# Fitting a nanobody to ribosomal protein S30

The surface this nanobody covers on 30S ribosomal protein S30, from Chloroflexota, has two parts. One is an N-terminal loop leading into a strand, where acidic residues precede a hydrophobic stretch. The other is a helix whose face runs from acidic, through hydrophobic, to basic.

Target sequence: MTDEMPFEFEFHNEIDNLDDGLRDRAEERLVRLTKGHQDLIGASISLEPLVRAETVFLYRARVVAYVRPRNIVGVEKADTPEGALKGALDAVERQLRAKRDALHKPWERPDSGREAREQGGEVE

Starting nanobody: DVQLQASGGGSVQAGGSLRLSCVASQNVEDFILLGWYRQVPGSQRERVALILNGIPSYAGSVEGRFTISRDNAKNSIYLQMNNLKPEDSAVYYCRAIYEGTYWGQGTQVTVSS

Computed backbone of the complex, before any changes:
């Protein structure tokens, strides 16, 4: 691998004339989530138009956050590229924060079927 | 609001060296990301060297030739570029991420064969 930069970041855009600032803001938001933690090591973003009858009617964003042991995925559709990306990032952030909370307070989790808790089935 | 002032670009023959500087308007010690990017016309900006959460790293194409450093007393980051090659020619930008993302103005680096 020729690029060994920390926080691997890929941005795959299929939307014409997209504002370069959107890529920068997405990267910034994800980088900020790394502060004080070592779990988020990169991300990949895909942004595409949804077409019906040759007309764009929505946009879809998919954000894959590289988080050990399993990646976190957020997907959102919206009527603007900015809205779709924001929603996908919101979903990733919510999931990441929940995972981090579980590592700090496992005793407060309901019987949700988490990995170790799934082996116990319904957490007593 | 953070302002970044980049300088140190210029023209140099292959094998030469340049040092880029970027002065921030406030203390850089707590910034999450500080770094250098470069862009050739018609291409996307690429990451060259970053200090992320205090840890420096480099693109493979510049590793061993470029060194990023930080001087917290001067609110500055630097890029020492040694053994320059024509493919290093680009506009170089410094970047900071703290409470937002901030870019310096570009500084042109031109490396002749």
């Amino acid at each position: 691998m020729t690029d060994e930069m920390p926080f691997e970041f890929e941005f795959h855009n299929e939307i014409d004339n997209l504002d370069d600032g959107l890529r920068d803001r997405a990267e910034e938001r994800l980088v900020r989530l790394t502060k004080g933690h070592q779990d988020l090591i990169g991300a990949s973003i895909s942004l595409e138009p949804l077409v019906r009858a040759e007309t764009v009617f929505l946009y879809r964003a998919r954000v894959v956050a590289y988080v050990r042991p399993r990646n976190i995925v957020g997907v959102e559709k919206a009527d603007t590229p900015e809205g779709a990306l924001k929603g996908a990032l919101d979903a990733v952030e919510r999931q990441l924060r929940a995972k981090r909370d579980a590592l700090h307070k496992p005793w407060e989790r309901p019987d949700s079927g988490r990995e170790a808790r799934e082996q116990g089935g319904e957490v007593e | 609001d953070v302002q970044l002032q980049a300088s140190g670009g210029g023209s140099v023959q292959a094998g030469g060296s340049l040092r880029l500087s970027c002065v921030a308007s406030q203390n850089v010690e707590d910034f999450i990301l500080l770094g250098w990017y470069r862009q050739v016309p018609g291409s996307q900006r690429e990451r060259v060297a970053l200090i992320l959460n205090g840890i420096p790293s480099y693109a493979g194409s510049v590793e061993g030739r470029f060194t990023i450093s930080r001087d917290n007393a001067k609110n500055s980051i630097y890029l020492q570029m040694n053994n320059l090659k024509p493919e290093d020619s680009a506009v170089y930008y410094c970047r900071a991420i703290y409470e937002g993302t901030y870019w310096g103005q570009g500084t042109q680096v031109t490396v002749s064969s």

Structures and outcomes here are computed rather than measured, reflecting how a structure prediction rates each variant's interface. Numbering is sequential along each chain, not by an antibody scheme.

At the start, the binder's CDR2 lies against target Pro6 and Phe7, while CDR1 and CDR3 cover the helix from Asp24 to Lys35. Each variant is made from, and compared with, the incumbent, the best design so far.

## 1. L50I, L52V, T101K

The variant with L50I, L52V and T101K comes out behind the starting design. Originally, binder Leu52 rests on target Pro6 and Phe7, Leu50 grazes target Met5 and Pro6, and Thr101 meets target Glu28. Branching nearer the backbone may fit the hydrophobic stretch poorly, but there is no reliable pose to confirm this.

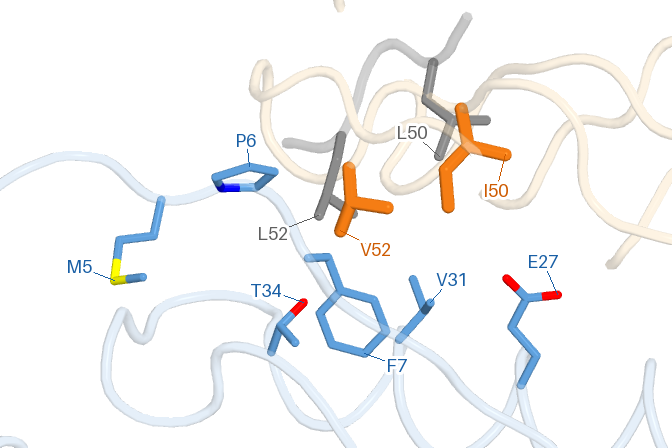
L52V and L50I near target Met5, Pro6 and Phe7, with old side chains gray, new ones orange and target residues blue. The close-ups each come from a single predicted structure, whose polar contacts are dashed; only those that persist from model to model count as bonds in the text.

## 2. L33Y, S57K, Y98L

L33Y, S57K and Y98L together fall behind in the prediction. In the incumbent, Leu33 touches target Val31, Ser57 sits against target Pro6, and the Tyr98 backbone hydrogen-bonds to target Arg32. Larger residues at 33 and 57 could crowd these sites, although the variant's placement is too uncertain to tell.

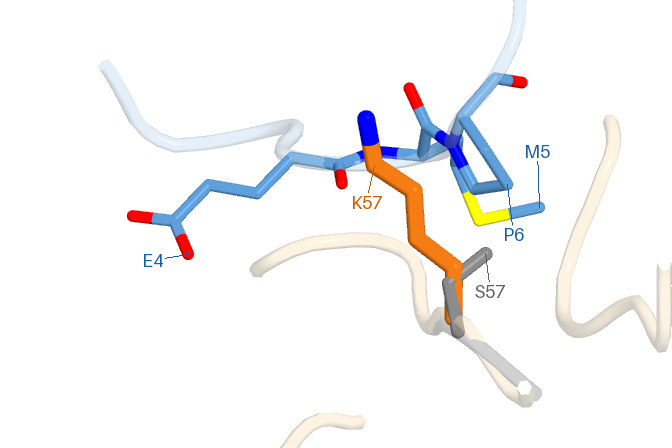
S57K, overlaid on the earlier pose, beside target Glu4, Met5 and Pro6.

## 3. I32K, Y58H, T101R

With I32K, Y58H and T101R, the design trails the start. Binder Ile32, in CDR1, had nestled against target Val31, Arg32 and Lys35. Lysine would bring positive charge to this already basic end of the helix. Repulsion is plausible, but no dependable pose emerges and the other mutations may contribute.

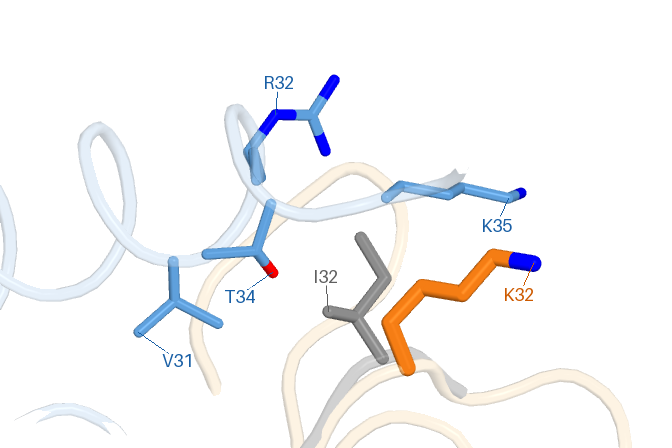
I32K, superimposed on the earlier pose, with target Val31, Arg32 and Lys35.

## 4. L52M, I97H

The prediction puts L52M with I97H behind, so the starting design remains the incumbent. Binder Leu52 had covered target Pro6 and Phe7, and binder Ile97 had lain against Glu28 and Val31 on the helix. Flexible methionine and polar histidine may fit less snugly, though their contacts cannot be reliably modelled.

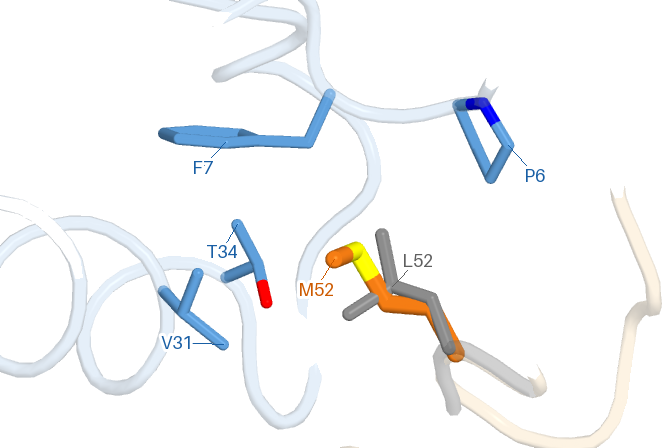
L52M, placed on the earlier pose, near target Pro6 and Phe7.

## 5. S57A, Y98G

S57A with Y98G comes out ahead and becomes the incumbent. Binder Ala57 sits on target Pro6 as serine did, and Gly98 keeps the backbone hydrogen bond to target Arg32, which needs no tyrosine ring. Elsewhere, binder Arg47 gains a hydrogen bond to the target's Pro6 backbone, and binder Arg95 a salt bridge to target Asp24. Smaller residues may let the loops settle better, though neither mutation is tested alone.

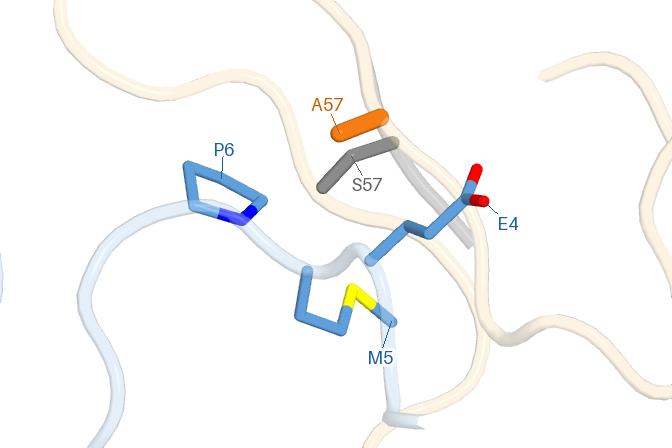
S57A beside target Glu4, Met5 and Pro6.

## 6. A57G, G100R, T101S

Adding A57G, G100R and T101S moves the design far ahead, and all three are carried forward. Gly57 only brushes the target loop where alanine pressed on Pro6, but neighbouring binder Tyr58 now lies against target Asp3 and pairs with its backbone. Glycine may make room for this pairing.

In CDR3, Ser101 keeps threonine's contact with target Glu28 and adds a hydrogen bond to target Arg32. Binder Arg100 hardly reaches the target and loses glycine's backbone bond to Glu28. Framework Tyr37 gains contact with target Glu27, while the previous variant's added bonds disappear. The credit belongs to the mutations jointly.

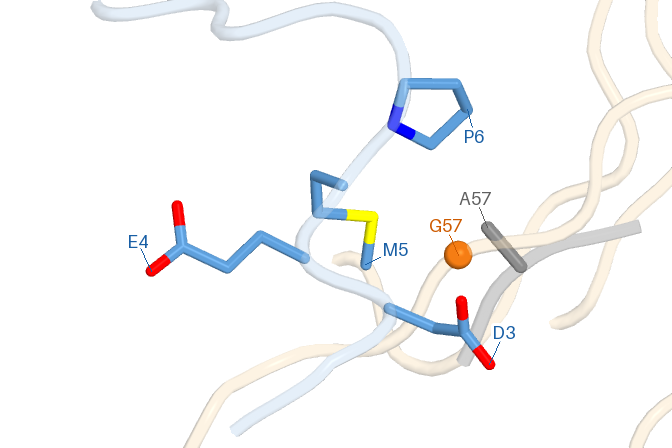
A57G alongside target Asp3 through Pro6.

## 7. G57H, G98D

G57H with G98D lands far behind the new incumbent. Binder Gly57 had skimmed the target loop, and Gly98 had bonded through its backbone to target Arg32. Replacing them may cost clearance or backbone freedom, but the variant has no trustworthy pose to examine.

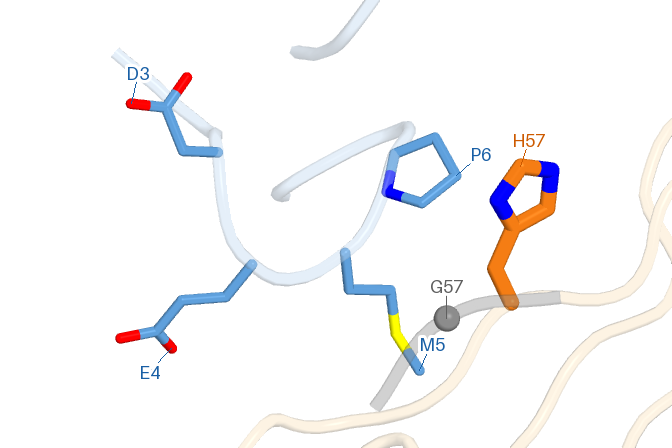
G57H near target Asp3 through Pro6.

## 8. L33E, S101T

L33E and S101T leave the design far behind. Binder Leu33 had rested on target Val31, whereas Glu33 puts a negative charge near target Glu27, a likely source of repulsion. Binder Thr101 hydrogen-bonds to target Glu28 instead of Arg32, and Tyr58 loses its backbone pairing with target Asp3.

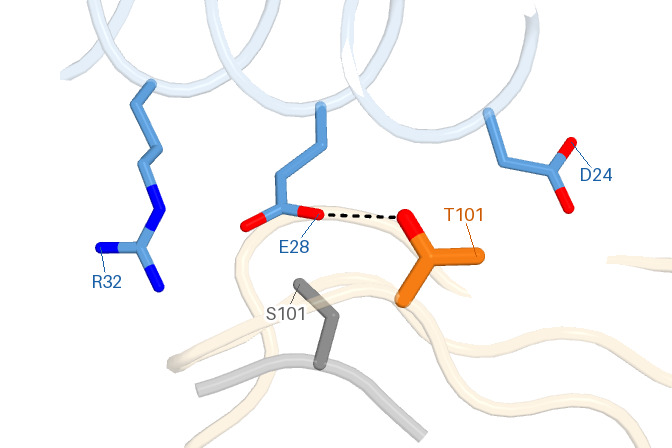
S101T with target Asp24, Glu28 and Arg32.

## 9. G98Y, R100G, S101D

The combination of G98Y, R100G and S101D finishes far behind. It restores the starting residues at 98 and 100 and puts an acid where binder Ser101 touched target Glu28. Like charges may repel, and the reversions may undo earlier gains, but the prediction cannot place this binder with confidence.

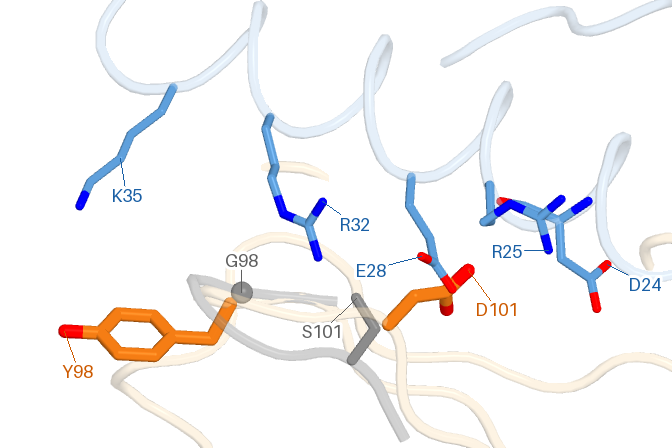
S101D and G98Y, overlaid on the earlier pose, near target Asp24, Glu28 and Arg32.

## 10. I97L, E99D

I97L with E99D comes out far behind, conservative as both mutations are. Binder Leu97 still meets target Glu28 and Val31 and also reaches Arg32. Binder Asp99 makes a backbone hydrogen bond to that arginine, which glutamate only grazed. These local contacts do not explain the drop. Losses elsewhere might: binder Tyr37 leaves target Glu27, and Tyr58 no longer pairs with target Asp3.

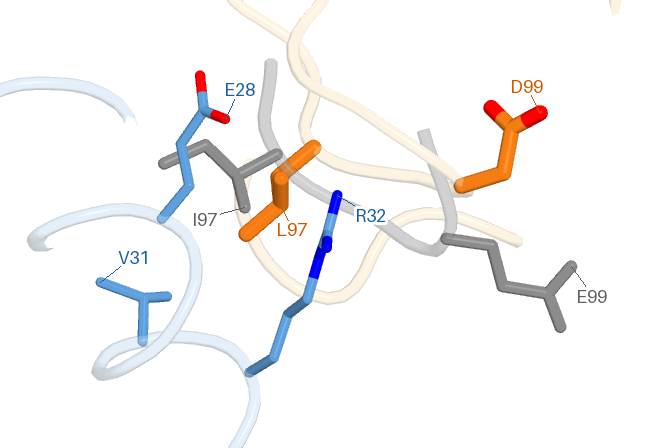
I97L and E99D beside target Glu28, Val31 and Arg32.

## 11. G57K, G98L

Introducing G57K and G98L sets the design far back. Lys57 engages the target more than glycine did, bonding to the Met5 backbone and lying across Pro6 and Phe7. Binder Leu98 preserves the backbone bond to target Arg32. However, binder Leu50 comes off target Met5 and Pro6, and Leu52 off Pro6. The lysine may win its contacts by displacing better hydrophobic partners.

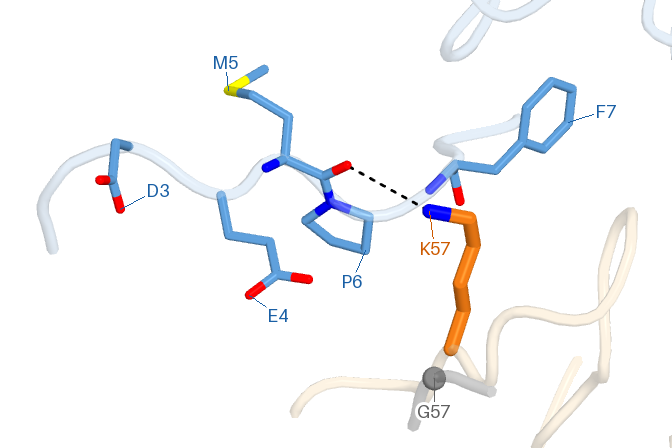
G57K with target Met5, Pro6 and Phe7.

## 12. G57F, Y58V

The incumbent stays ahead of G57F with Y58V. Binder Phe57 gains packing against target Thr2 and Pro6, but Val58 lacks tyrosine's backbone bonds to target Asp3 and Met5. Despite gains elsewhere, binder Leu52 also leaves target Phe7, and Tyr37 leaves target Glu27. Added bulk at 57 may again disturb its neighbours.

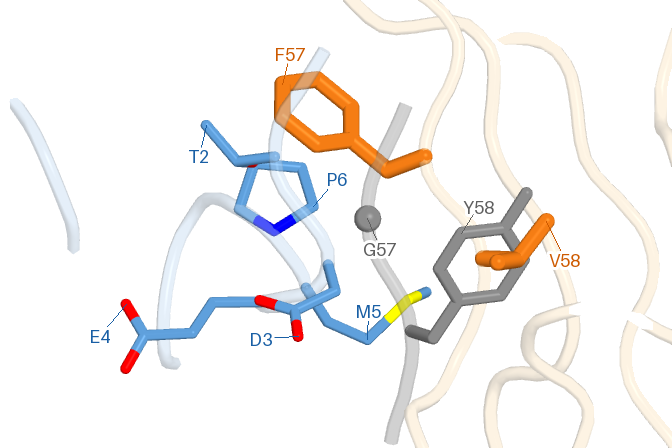
G57F and Y58V along target Thr2 through Pro6.

## 13. L50P, Y58G

L50P with Y58G falls behind. Binder Pro50 retains leucine's contacts with target Met5 and Pro6, while Gly58 pairs with the backbone of target Glu4 instead of Asp3 and Met5. This shifted pairing may be less favorable, or proline may strain CDR2.

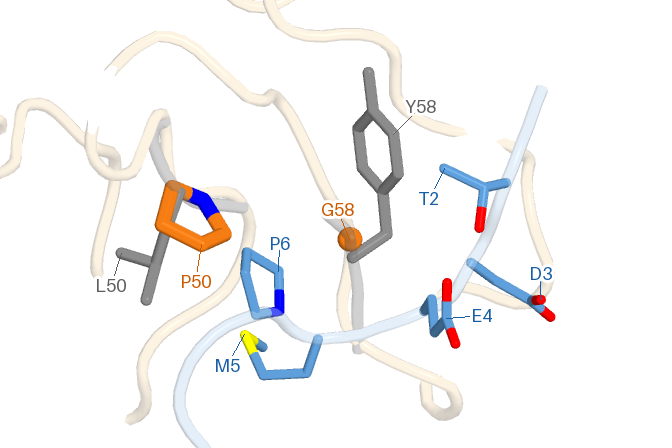
Y58G and L50P beside target Thr2 through Pro6.

## 14. L52D, E99L

The prediction places L52D with E99L far behind. Binder Glu99 had scarcely met target Arg32, whereas Leu52 had covered target Pro6 and Phe7. Burying a charge against those rings would be costly, making Asp52 the likelier cause, though no reliable pose supports the inference.

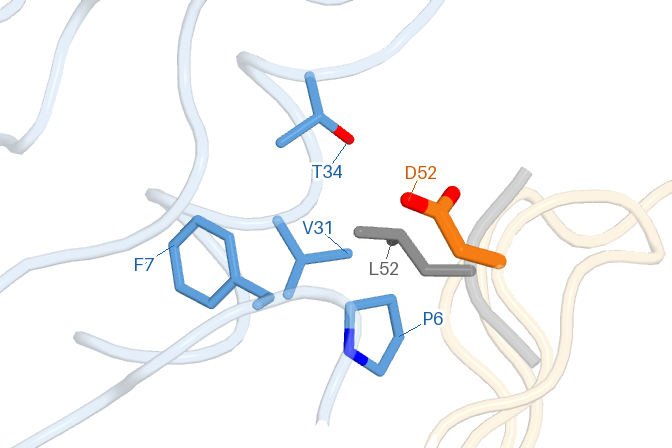
L52D, superimposed on the earlier pose, near target Pro6 and Phe7.

## 15. L50N, R100E

With L50N and R100E, the variant trails by a wide margin. Polar Asn50 keeps leucine's contact with target Pro6 but loses Met5, and binder Tyr58 loses its backbone bond to target Asp3. Binder Glu100, like the arginine before it, only grazes target Arg32. Poorer hydrophobic cover may be responsible, as may extra negative charge facing a partly acidic helix.

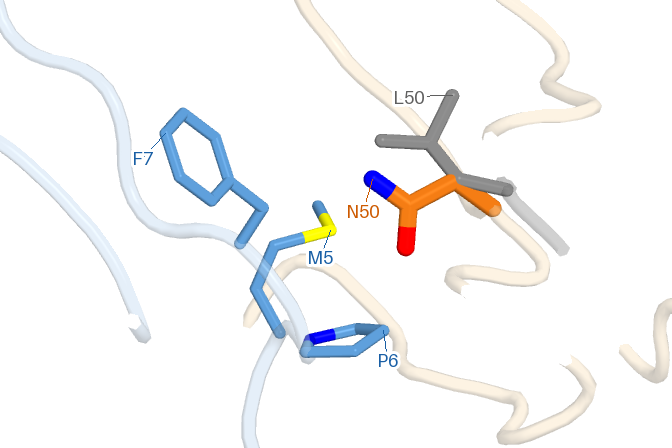
L50N with target Met5, Pro6 and Phe7.

## 16. Y58L, R100K

Y58L with R100K comes out about level, and the incumbent stays. Binder Leu58 keeps the backbone pairing with target Asp3, though not with Met5. Binder Lys100 preserves the positive charge and the glancing contact with target Arg32. This suggests that pairing with Asp3 matters more than an aromatic ring at 58.

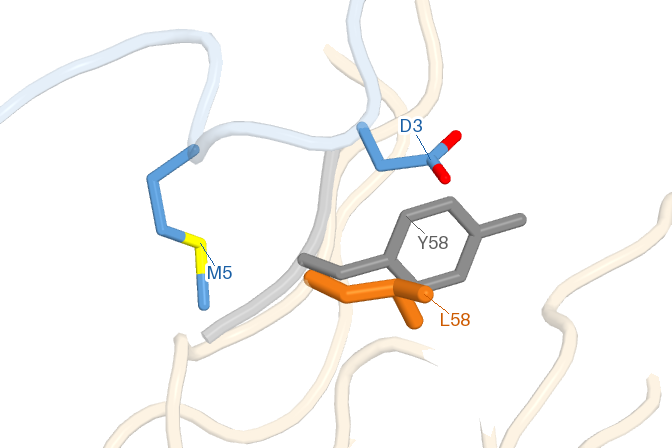
Y58L beside target Asp3 and Met5.

## 17. I32E, S101N

I32E and S101N put the design behind. Binder Glu32 forms a salt bridge with target Lys35 but gives up isoleucine's packing against Val31 and Arg32. Binder Asn101 keeps serine's contacts and adds a hydrogen bond to target Glu28, while Tyr58 detaches from target Asp3. The new polar bonds apparently fail to repay these losses.

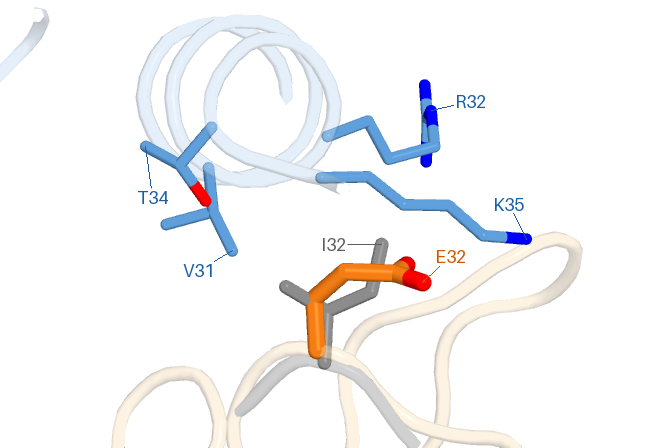
I32E with target Val31, Arg32 and Lys35.

## 18. Y58F, R95W, I97R

Y58F, R95W and I97R together come out far behind. Binder Arg95 had formed salt bridges with target Glu27 and Glu28 and bonded to the Asp24 backbone. Tryptophan cannot supply that charge, and arginine at 97 replaces a hydrophobic partner of target Val31. Either could matter, but the variant's pose is too uncertain to say.

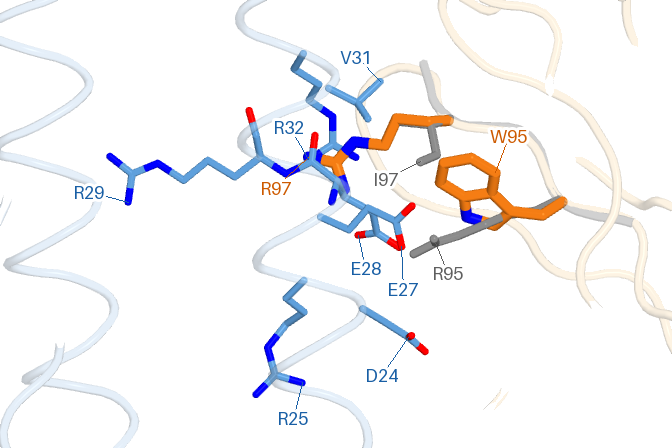
I97R and R95W, overlaid on the earlier pose, near target Asp24, Glu27, Glu28 and Val31.

## What this target wants from a binder

The best design is variant 6, which comes out far ahead of the start and has a confidently predicted interface. It carries S57G, Y98G, G100R and T101S.

Final sequence: DVQLQASGGGSVQAGGSLRLSCVASQNVEDFILLGWYRQVPGSQRERVALILNGIPGYAGSVEGRFTISRDNAKNSIYLQMNNLKPEDSAVYYCRAIGERSYWGQGTQVTVSS

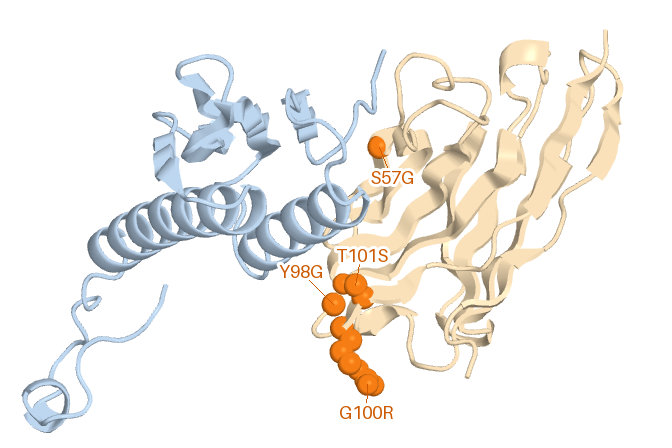
The final complex, with the target pale blue, the binder pale orange and side chains that differ from the start as orange spheres.

Along the target's N-terminal stretch, the predictions favor binder Leu50 and Leu52 over the hydrophobic run of Met5, Pro6 and Phe7. They also favor glycine at binder position 57, next to a residue at 58 whose backbone pairs with target Asp3, either tyrosine or leucine.

On the helix, they favor binder Ile32, Leu33 and Ile97 around target Val31, and positively charged Arg95 facing target Glu27 and Glu28. Small residues suit the binder positions that bond to target Arg32, with glycine at 98 and serine at 101. Binder position 100 makes little contact and appears to accept arginine or lysine. Several unvaried binder residues complete the modelled interface: Tyr37 and Arg47 meet target Glu27, Asn53 meets target Thr34, Glu63 meets target Asp3, and Trp103 meets target Asp24.

The predictions disfavor charged or polar replacements for the leucines and isoleucines, bulk at 57 or 98, and acids near the helix's glutamates. Because the mutations come in groups, these preferences are inferences. The recurring pattern is that variants gaining a local contact still fall behind when they lose established packing or backbone pairing.